# Side-chain swaps in a minibinder against an HTH marR-type protein

The target was the HTH marR-type domain-containing protein from Actinomycetes.

Target sequence: MAPLYASDIGLDSRFMADSESNAAEVAELAEGLHRALSKLFAMLRRGDPSGAAAGDLTLAQLSILVTLLDQGPIRMTDLAAHERVRTPTTTVAIRRLEKVGLVKRSRDPSDLRAVLVDITPRGRAVHGESLANRRAALAAMLSQLPESDLDTLMKALAPLERLASGDPTSGPAGVPPARKEA

Starting binder sequence: MKSEVDRLYEDFLEQAEKAPKKISLFDYAAARYGYEYIKKNGETPVGLWLFSFFNQSFLDYLNEEQ

A model of the two together, with the target as the first chain:
Amino acid sequence: MAPLYASDIGLDSRFMADSESNAAEVAELAEGLHRALSKLFAMLRRGDPSGAAAGDLTLAQLSILVTLLDQGPIRMTDLAAHERVRTPTTTVAIRRLEKVGLVKRSRDPSDLRAVLVDITPRGRAVHGESLANRRAALAAMLSQLPESDLDTLMKALAPLERLASGDPTSGPAGVPPARKEA
Amino acid sequence: MKSEVDRLYEDFLEQAEKAPKKISLFDYAAARYGYEYIKKNGETPVGLWLFSFFNQSFLDYLNEEQ
């Protein structure tokens, strides 16, 4: 099984070639941040309680759950198209998810021949409980840091959010763009 | 036509399907987020990093020696 590396998708060559004058400092930060995030992600995975609730699901069933969290309610035929499978295959997976209470089917009120599929409150709770437990675990780890480290991390949130949004040139950290009236 | 990112994501799904360890909702949702970020926003540097990071994190976990 070959691991997937940034070099396999050309990330390192495009990323590194544009930063000659600041290259050493940026490279050191990128390496350190990647290492720290990898360690934190691994710790959160080991503490994941959701494996008991969703650990027996197939990839097809997990894909359907994530699609419904993002886009539900959705027609059965559209869901099958999104999953790139035939509708009968989707129907089998939905029936199993219905049996365990994670999804439900209903009629489309605008077209009674169409079947809608949506995630249930129990299905949402399985995802939401996993997220809440991970936030609580992270909060517990953070509470053991000295106050100066917490202050530093708090200041880092805005630049990290800008990186995640893909807009590193937006206005000053933590300040919204200028309002026209204000 | 399939992009390189599409092909790599399909390879990830095949490895996850065949793996002796079942992928959790946590790991699956993270890998899918990275892939869908690229589909929505294009192959930006942040998108390529997210895709690589989430997919490789799970693949490394699968390949850990016991």

All structures and outcomes here were predicted computationally, and none was tested experimentally.

## Round 1: E4I, Q15R and R32K

In binder helix 1, Glu4 grazed the target's Asp8 and Gln15 had no consistent partner. Arg32, in helix 2, hydrogen-bonded to the target's Ser63 and Thr67 and leaned on Val66. Together, the swaps were expected to hurt badly. The binder could not be placed reliably, perhaps because lysine could not reproduce arginine's hydrogen bonds, though no swap was isolated.

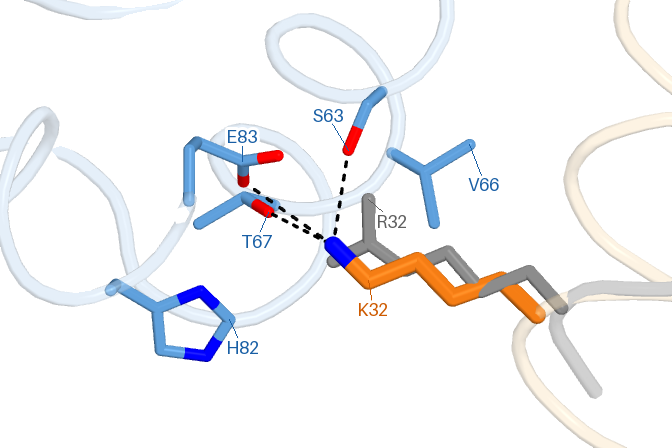
R32K, with the old side chain gray, the new one orange, and target residues including Ser63, Val66 and Thr67 blue. Here and below, any dashes link polar atoms that lie close in one sampled model; the description keeps to bonds found in a majority of the models.

## Round 2: A16G and L25V

Ala16 in helix 1 rested against the target's Leu59, and Leu25 in helix 2 against its Leu62 and His127. The pair was predicted to destabilize the complex severely, leaving no dependable binding mode. Both swaps shortened nonpolar side chains, which may have left gaps against the target's leucines.

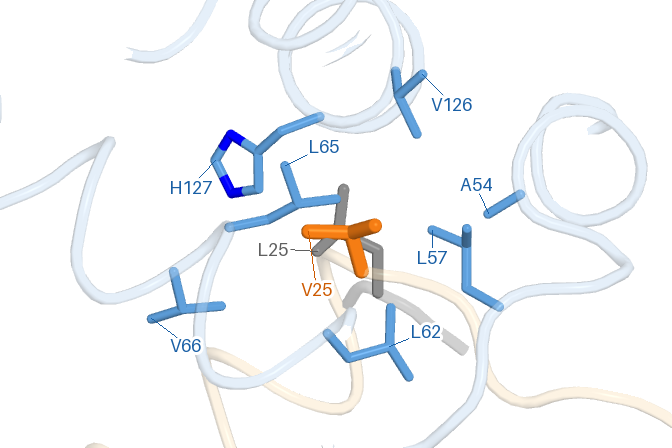
L25V among target residues including Leu62, Leu65, Val126 and His127.

## Round 3: W49Y

Trp49, in helix 3, lay against the target's Leu11 and Leu37. Tyrosine left predicted stability about the same, so the starting sequence remained the working design. The new ring touched and hydrogen-bonded to the target's His34 instead, apparently an even trade.

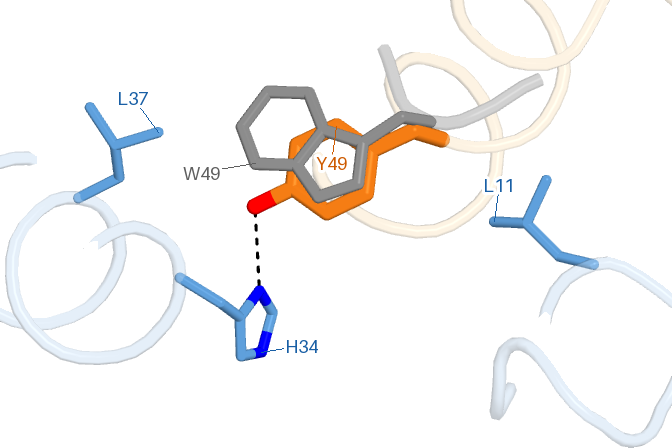
W49Y beside the target's Leu11, His34 and Leu37.

## Round 4: K22P

Lys22, in the loop before helix 2, brushed the target's Gly55, Asp56 and Leu57. This swap was expected to help, and it entered the working design. Pro22 skimmed the target's Gly51, Ala52 and Gly55, while binder Ile23 gained contact with target Leu62. Proline restricts the backbone, so it may have held the loop in a useful shape.

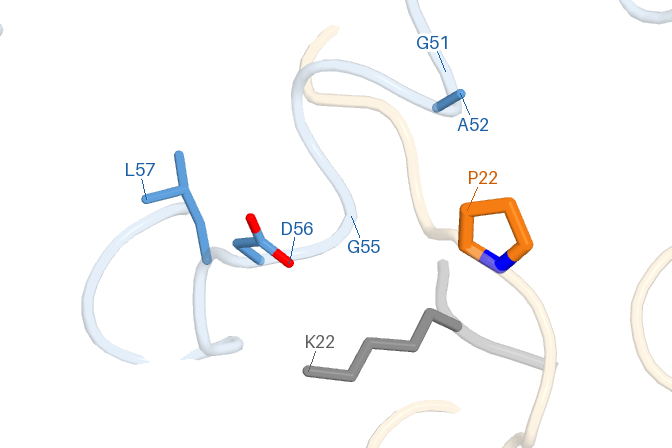
K22P near the target's Gly51, Ala52, Gly55, Asp56 and Leu57.

## Round 5: S24Y, D27Q and F53K

Loop residue Ser24 lightly touched the target's Gly51 and Arg134. Asp27 in helix 2 formed salt bridges with target Arg45 and Arg134, and Phe53 in helix 3 met target Leu37, Ser38 and Phe41. The combination was predicted to be strongly destabilizing, and no reliable complex emerged. Removing an acid from between arginines and putting lysine on a largely nonpolar patch were both plausible causes.

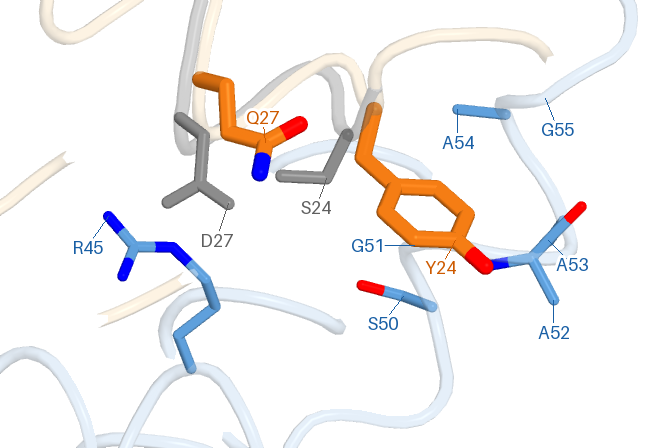
S24Y and D27Q overlaid on the earlier design's pose, near target Arg45 and Ser50 through Gly55.

## Round 6: G47A

Gly47, in helix 3, had no lasting contact with the target. Adding a methyl group was expected to hurt greatly. The binder's placement became uncertain, and the contacts did not explain why.

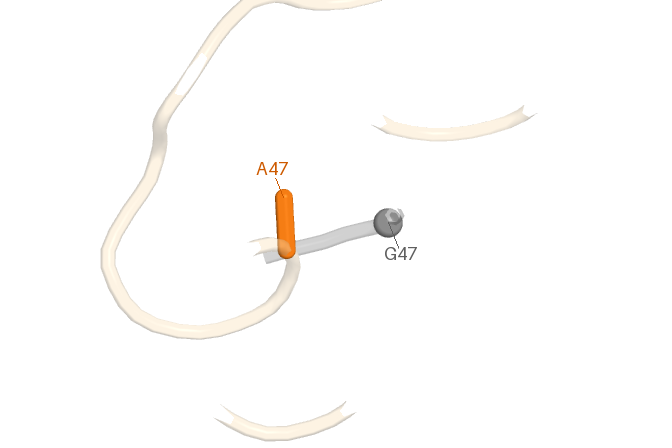
G47A, with no target residue close enough to draw.

## Round 7: G47A and F58V

The same swap at Gly47 was paired with one at Phe58, a helix 3 residue that just reached the target's Arg45. This too was predicted to destabilize the complex heavily, with no trustworthy arrangement. Since G47A had done that alone, the round said little about valine.

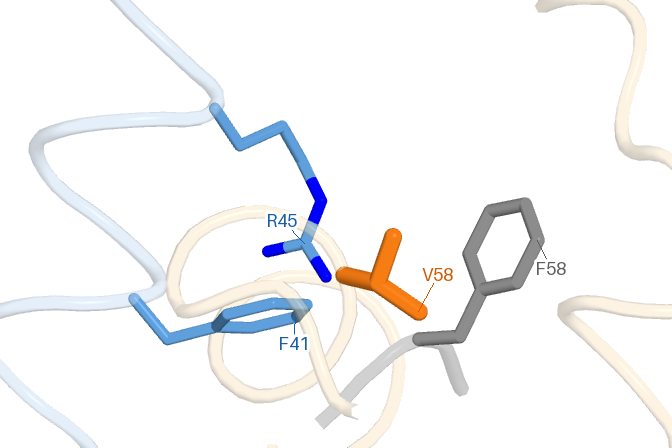
F58V superimposed on the earlier design's pose, beside target Phe41 and Arg45.

## Round 8: A16F and I23W

Binder Ala16 sat against target Leu59, and the binder's loop residue Ile23 against target Leu62. Enlarging both was expected to do serious harm. No convincing fit remained, possibly because the aromatic rings needed more room than these sites offered.

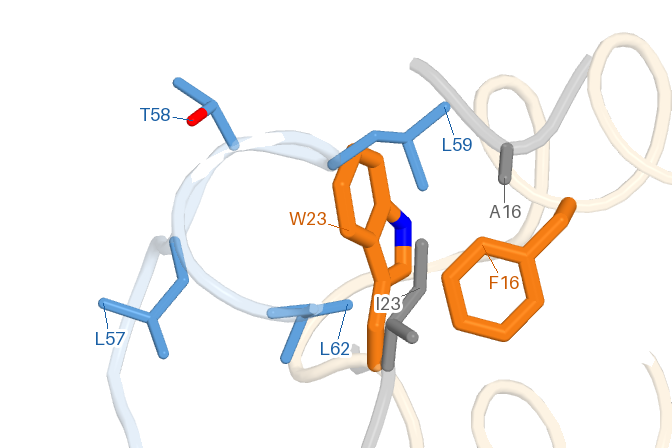
I23W and A16F near the target's Leu57, Thr58, Leu59 and Leu62.

## Round 9: W49F and Y61E

In the working design, Trp49 touched the target's His34 and Leu37, hydrogen-bonding to the histidine. Tyr61, farther along helix 3, lay against target Arg45. The swaps were predicted to destabilize the complex sharply.

Glu61 formed a salt bridge with target Arg45, but Phe49 only grazed its partners. The binder moved, losing contacts that included the bridge from its Asp27 to target Arg134. Phenylalanine lacks the hydrogen-bond donor of tryptophan and tyrosine, which may have contributed.

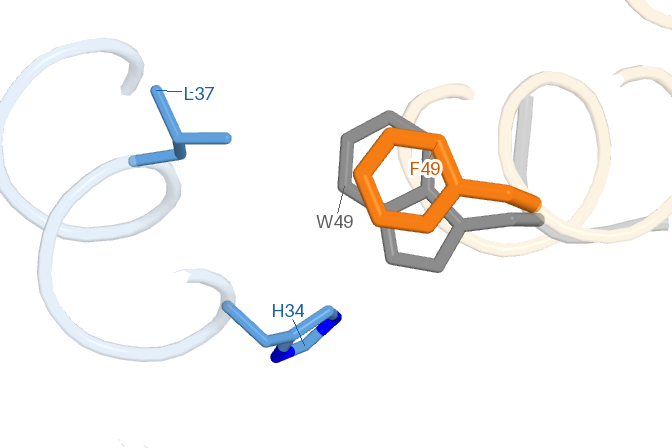
W49F beside the target's His34 and Leu37.

## Round 10: E17R

Glu17, in helix 1, rested on the target's Leu59. Reversing its charge was expected to hurt a great deal. Arg17 scarcely reached that leucine, so lost packing may have mattered. The added positive charge might also have suited this arginine-bearing site poorly, although no contact showed that.

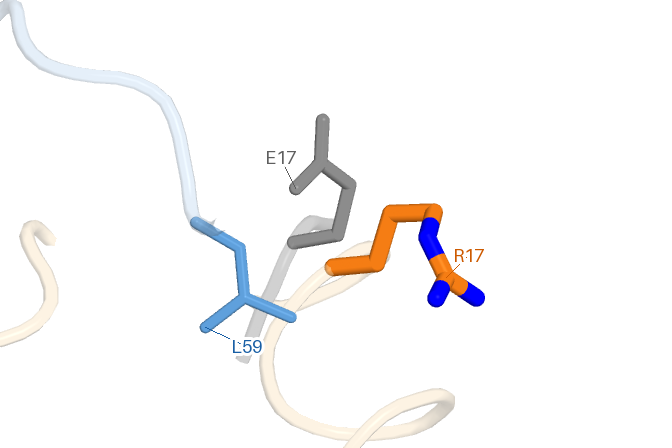
E17R next to the target's Leu59.

## Round 11: V46G and G47A

In helix 3, Val46 brushed the target's Leu163, while Gly47 had no regular partner. The pair was predicted to stabilize the complex and joined K22P in the working design.

Neither new residue held a target contact, but the binder repositioned. Its Tyr33 reached target Val66, and its Phe58 settled against target Arg45. Binder Ile23 left target Leu62, binder Phe26 left target Phe41, and binder Tyr28 lost its hydrogen bond to target Ser63. Only V46G separated this variant from round 6, suggesting that alanine at 47 depended on extra room or flexibility next door.

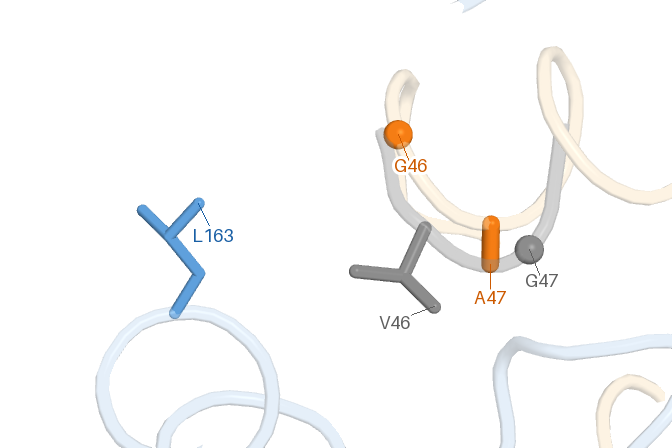
V46G and G47A near the target's Leu163.

## Round 12: L13K, Y37L and L50N

Leu13 in helix 1 touched target Leu59, Tyr37 in helix 2 touched target Thr169, and Leu50 in helix 3 had no persistent partner. These swaps were expected to hurt severely, and the binding mode became unclear. Replacing leucines with polar residues may have disturbed the binder's own packing, though the effects could not be separated.

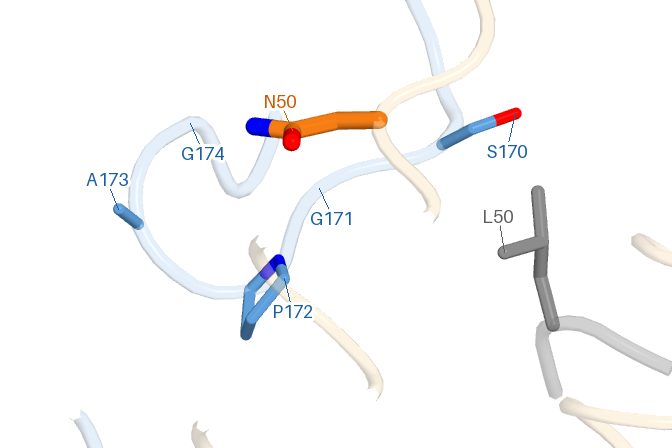
L50N mapped onto the earlier design's pose, near target Ser170 through Gly174.

## Round 13: F26D, A29W and R32W

All three positions lay in helix 2. Phe26 nestled against the target's His127, Ser130, Leu131 and Arg134, while Ala29 skimmed target Val66 and His127. Arg32 still hydrogen-bonded to target Ser63 and Thr67. A large destabilization was predicted.

In the shifted complex, Asp26 formed a salt bridge with target Arg134, Trp29 met target Val66 and His127, and Trp32 met target Val66 and Asp70. These gains probably could not repay the loss of Arg32's hydrogen bonds and Phe26's ring.

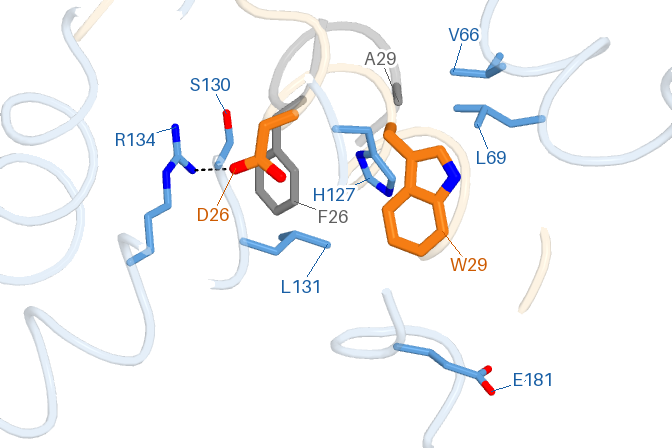
F26D and A29W among target residues including Val66, His127, Leu131 and Arg134.

## Round 14: E17K, D27L and Y61M

Binder Glu17 touched target Leu59, Asp27 bridged target Arg45 and Arg134, and Tyr61 lay along target Arg45 and Arg46. Swapping all three was expected to hurt badly, and no credible placement survived. Leucine could not keep the salt bridges, and lysine repeated the charge reversal of round 10, so either may have contributed.

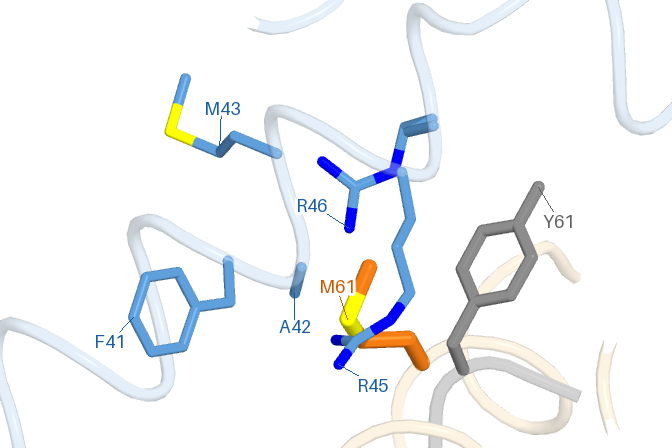
Y61M overlaid on the earlier design's pose, near target residues including Phe41, Arg45 and Arg46.

## Round 15: D27Q

Here Asp27, the partner of target Arg45 and Arg134, was changed alone. The swap was predicted to destabilize the complex greatly. Gln27 kept no consistent contact, and the binder shifted, pulling its Leu25 off target Val126 and its Phe26 off target His127 and Ser130. New interactions with target Ser63 and Phe41 did not compensate. The negative charge probably anchored helix 2 between the arginines.

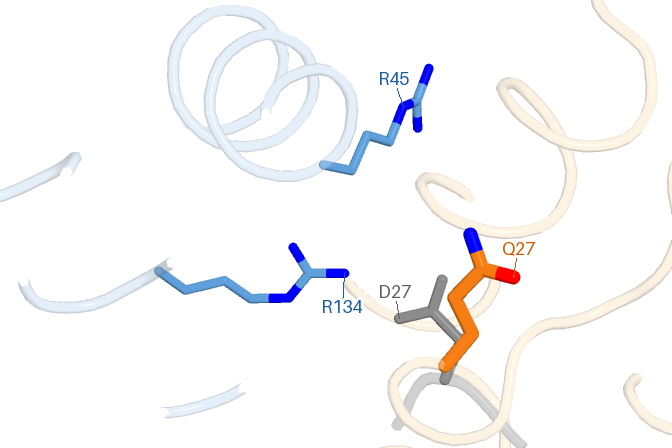
D27Q beside the target's Arg45 and Arg134.

## Round 16: F53L, F58V and Y61D

Along helix 3, Phe53 touched target His34 and Ser38, Phe58 touched target Arg45, and Tyr61 touched target Arg45 and Arg46. Replacing these rings was expected to help, and all three swaps entered the working design.

Leu53 fitted against the target's His34, Leu37 and Phe41. Val58 only brushed target Arg45, and Asp61 lay against it without a salt bridge. As the binder moved, its Trp49 gained target Leu33 and Leu37, its Thr44 gained target Gly166, and its Phe26 left target His127. Smaller side chains may have let the helix seat better, but no single swap could be credited.

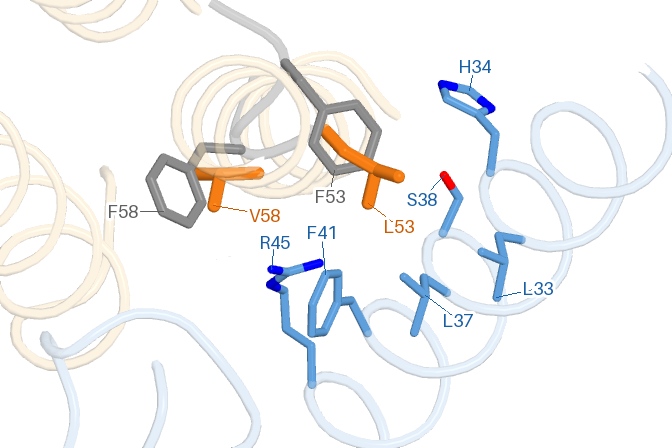
F53L and F58V near target residues including His34, Leu37, Phe41 and Arg45.

## The resulting design and what the predictions favored

The best design came from round 16 and carried K22P, V46G, G47A, F53L, F58V and Y61D. Its complex was predicted to be far more stable than the starting one, with a confidently modelled interface.

Final binder sequence: MKSEVDRLYEDFLEQAEKAPKPISLFDYAAARYGYEYIKKNGETPGALWLFSLFNQSVLDDLNEEQ

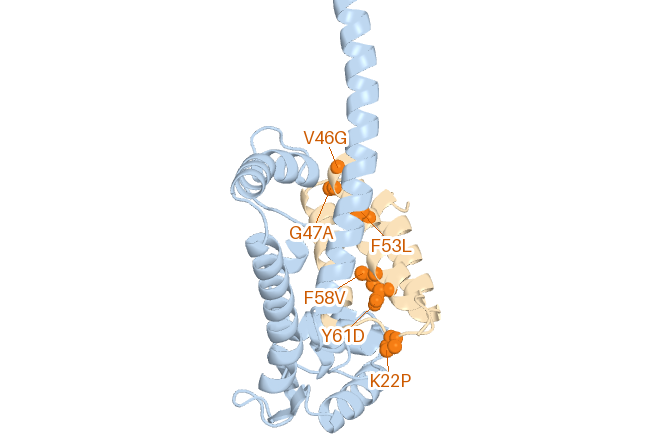
The whole final complex, with the target pale blue, the binder pale orange, and side chains that differ from the start as orange spheres.

The predictions most clearly favored an acid at binder position 27, facing target Arg45 and Arg134. Around it, binder Leu25, Phe26 and Tyr28 supplied nonpolar bulk against target Leu62, Leu131 and Val66, respectively, while binder Arg32 hydrogen-bonded to target Ser63 and Thr67. Support for those residues came from contacts and, except for Tyr28, combined swaps.

On binder helix 3, the predictions favored a hydrogen-bonding aromatic at 49 and a nonpolar residue at 53, facing the target patch around His34, Leu37 and Phe41. Elsewhere in the binder, they favored proline at 22 and keeping glutamate at 17. They argued against neutralizing Asp27, placing a positive residue at 17, or using alanine at 47 while Val46 remained. Variants that gained a salt bridge while giving up established hydrogen bonds and packing were also expected to bind much more weakly.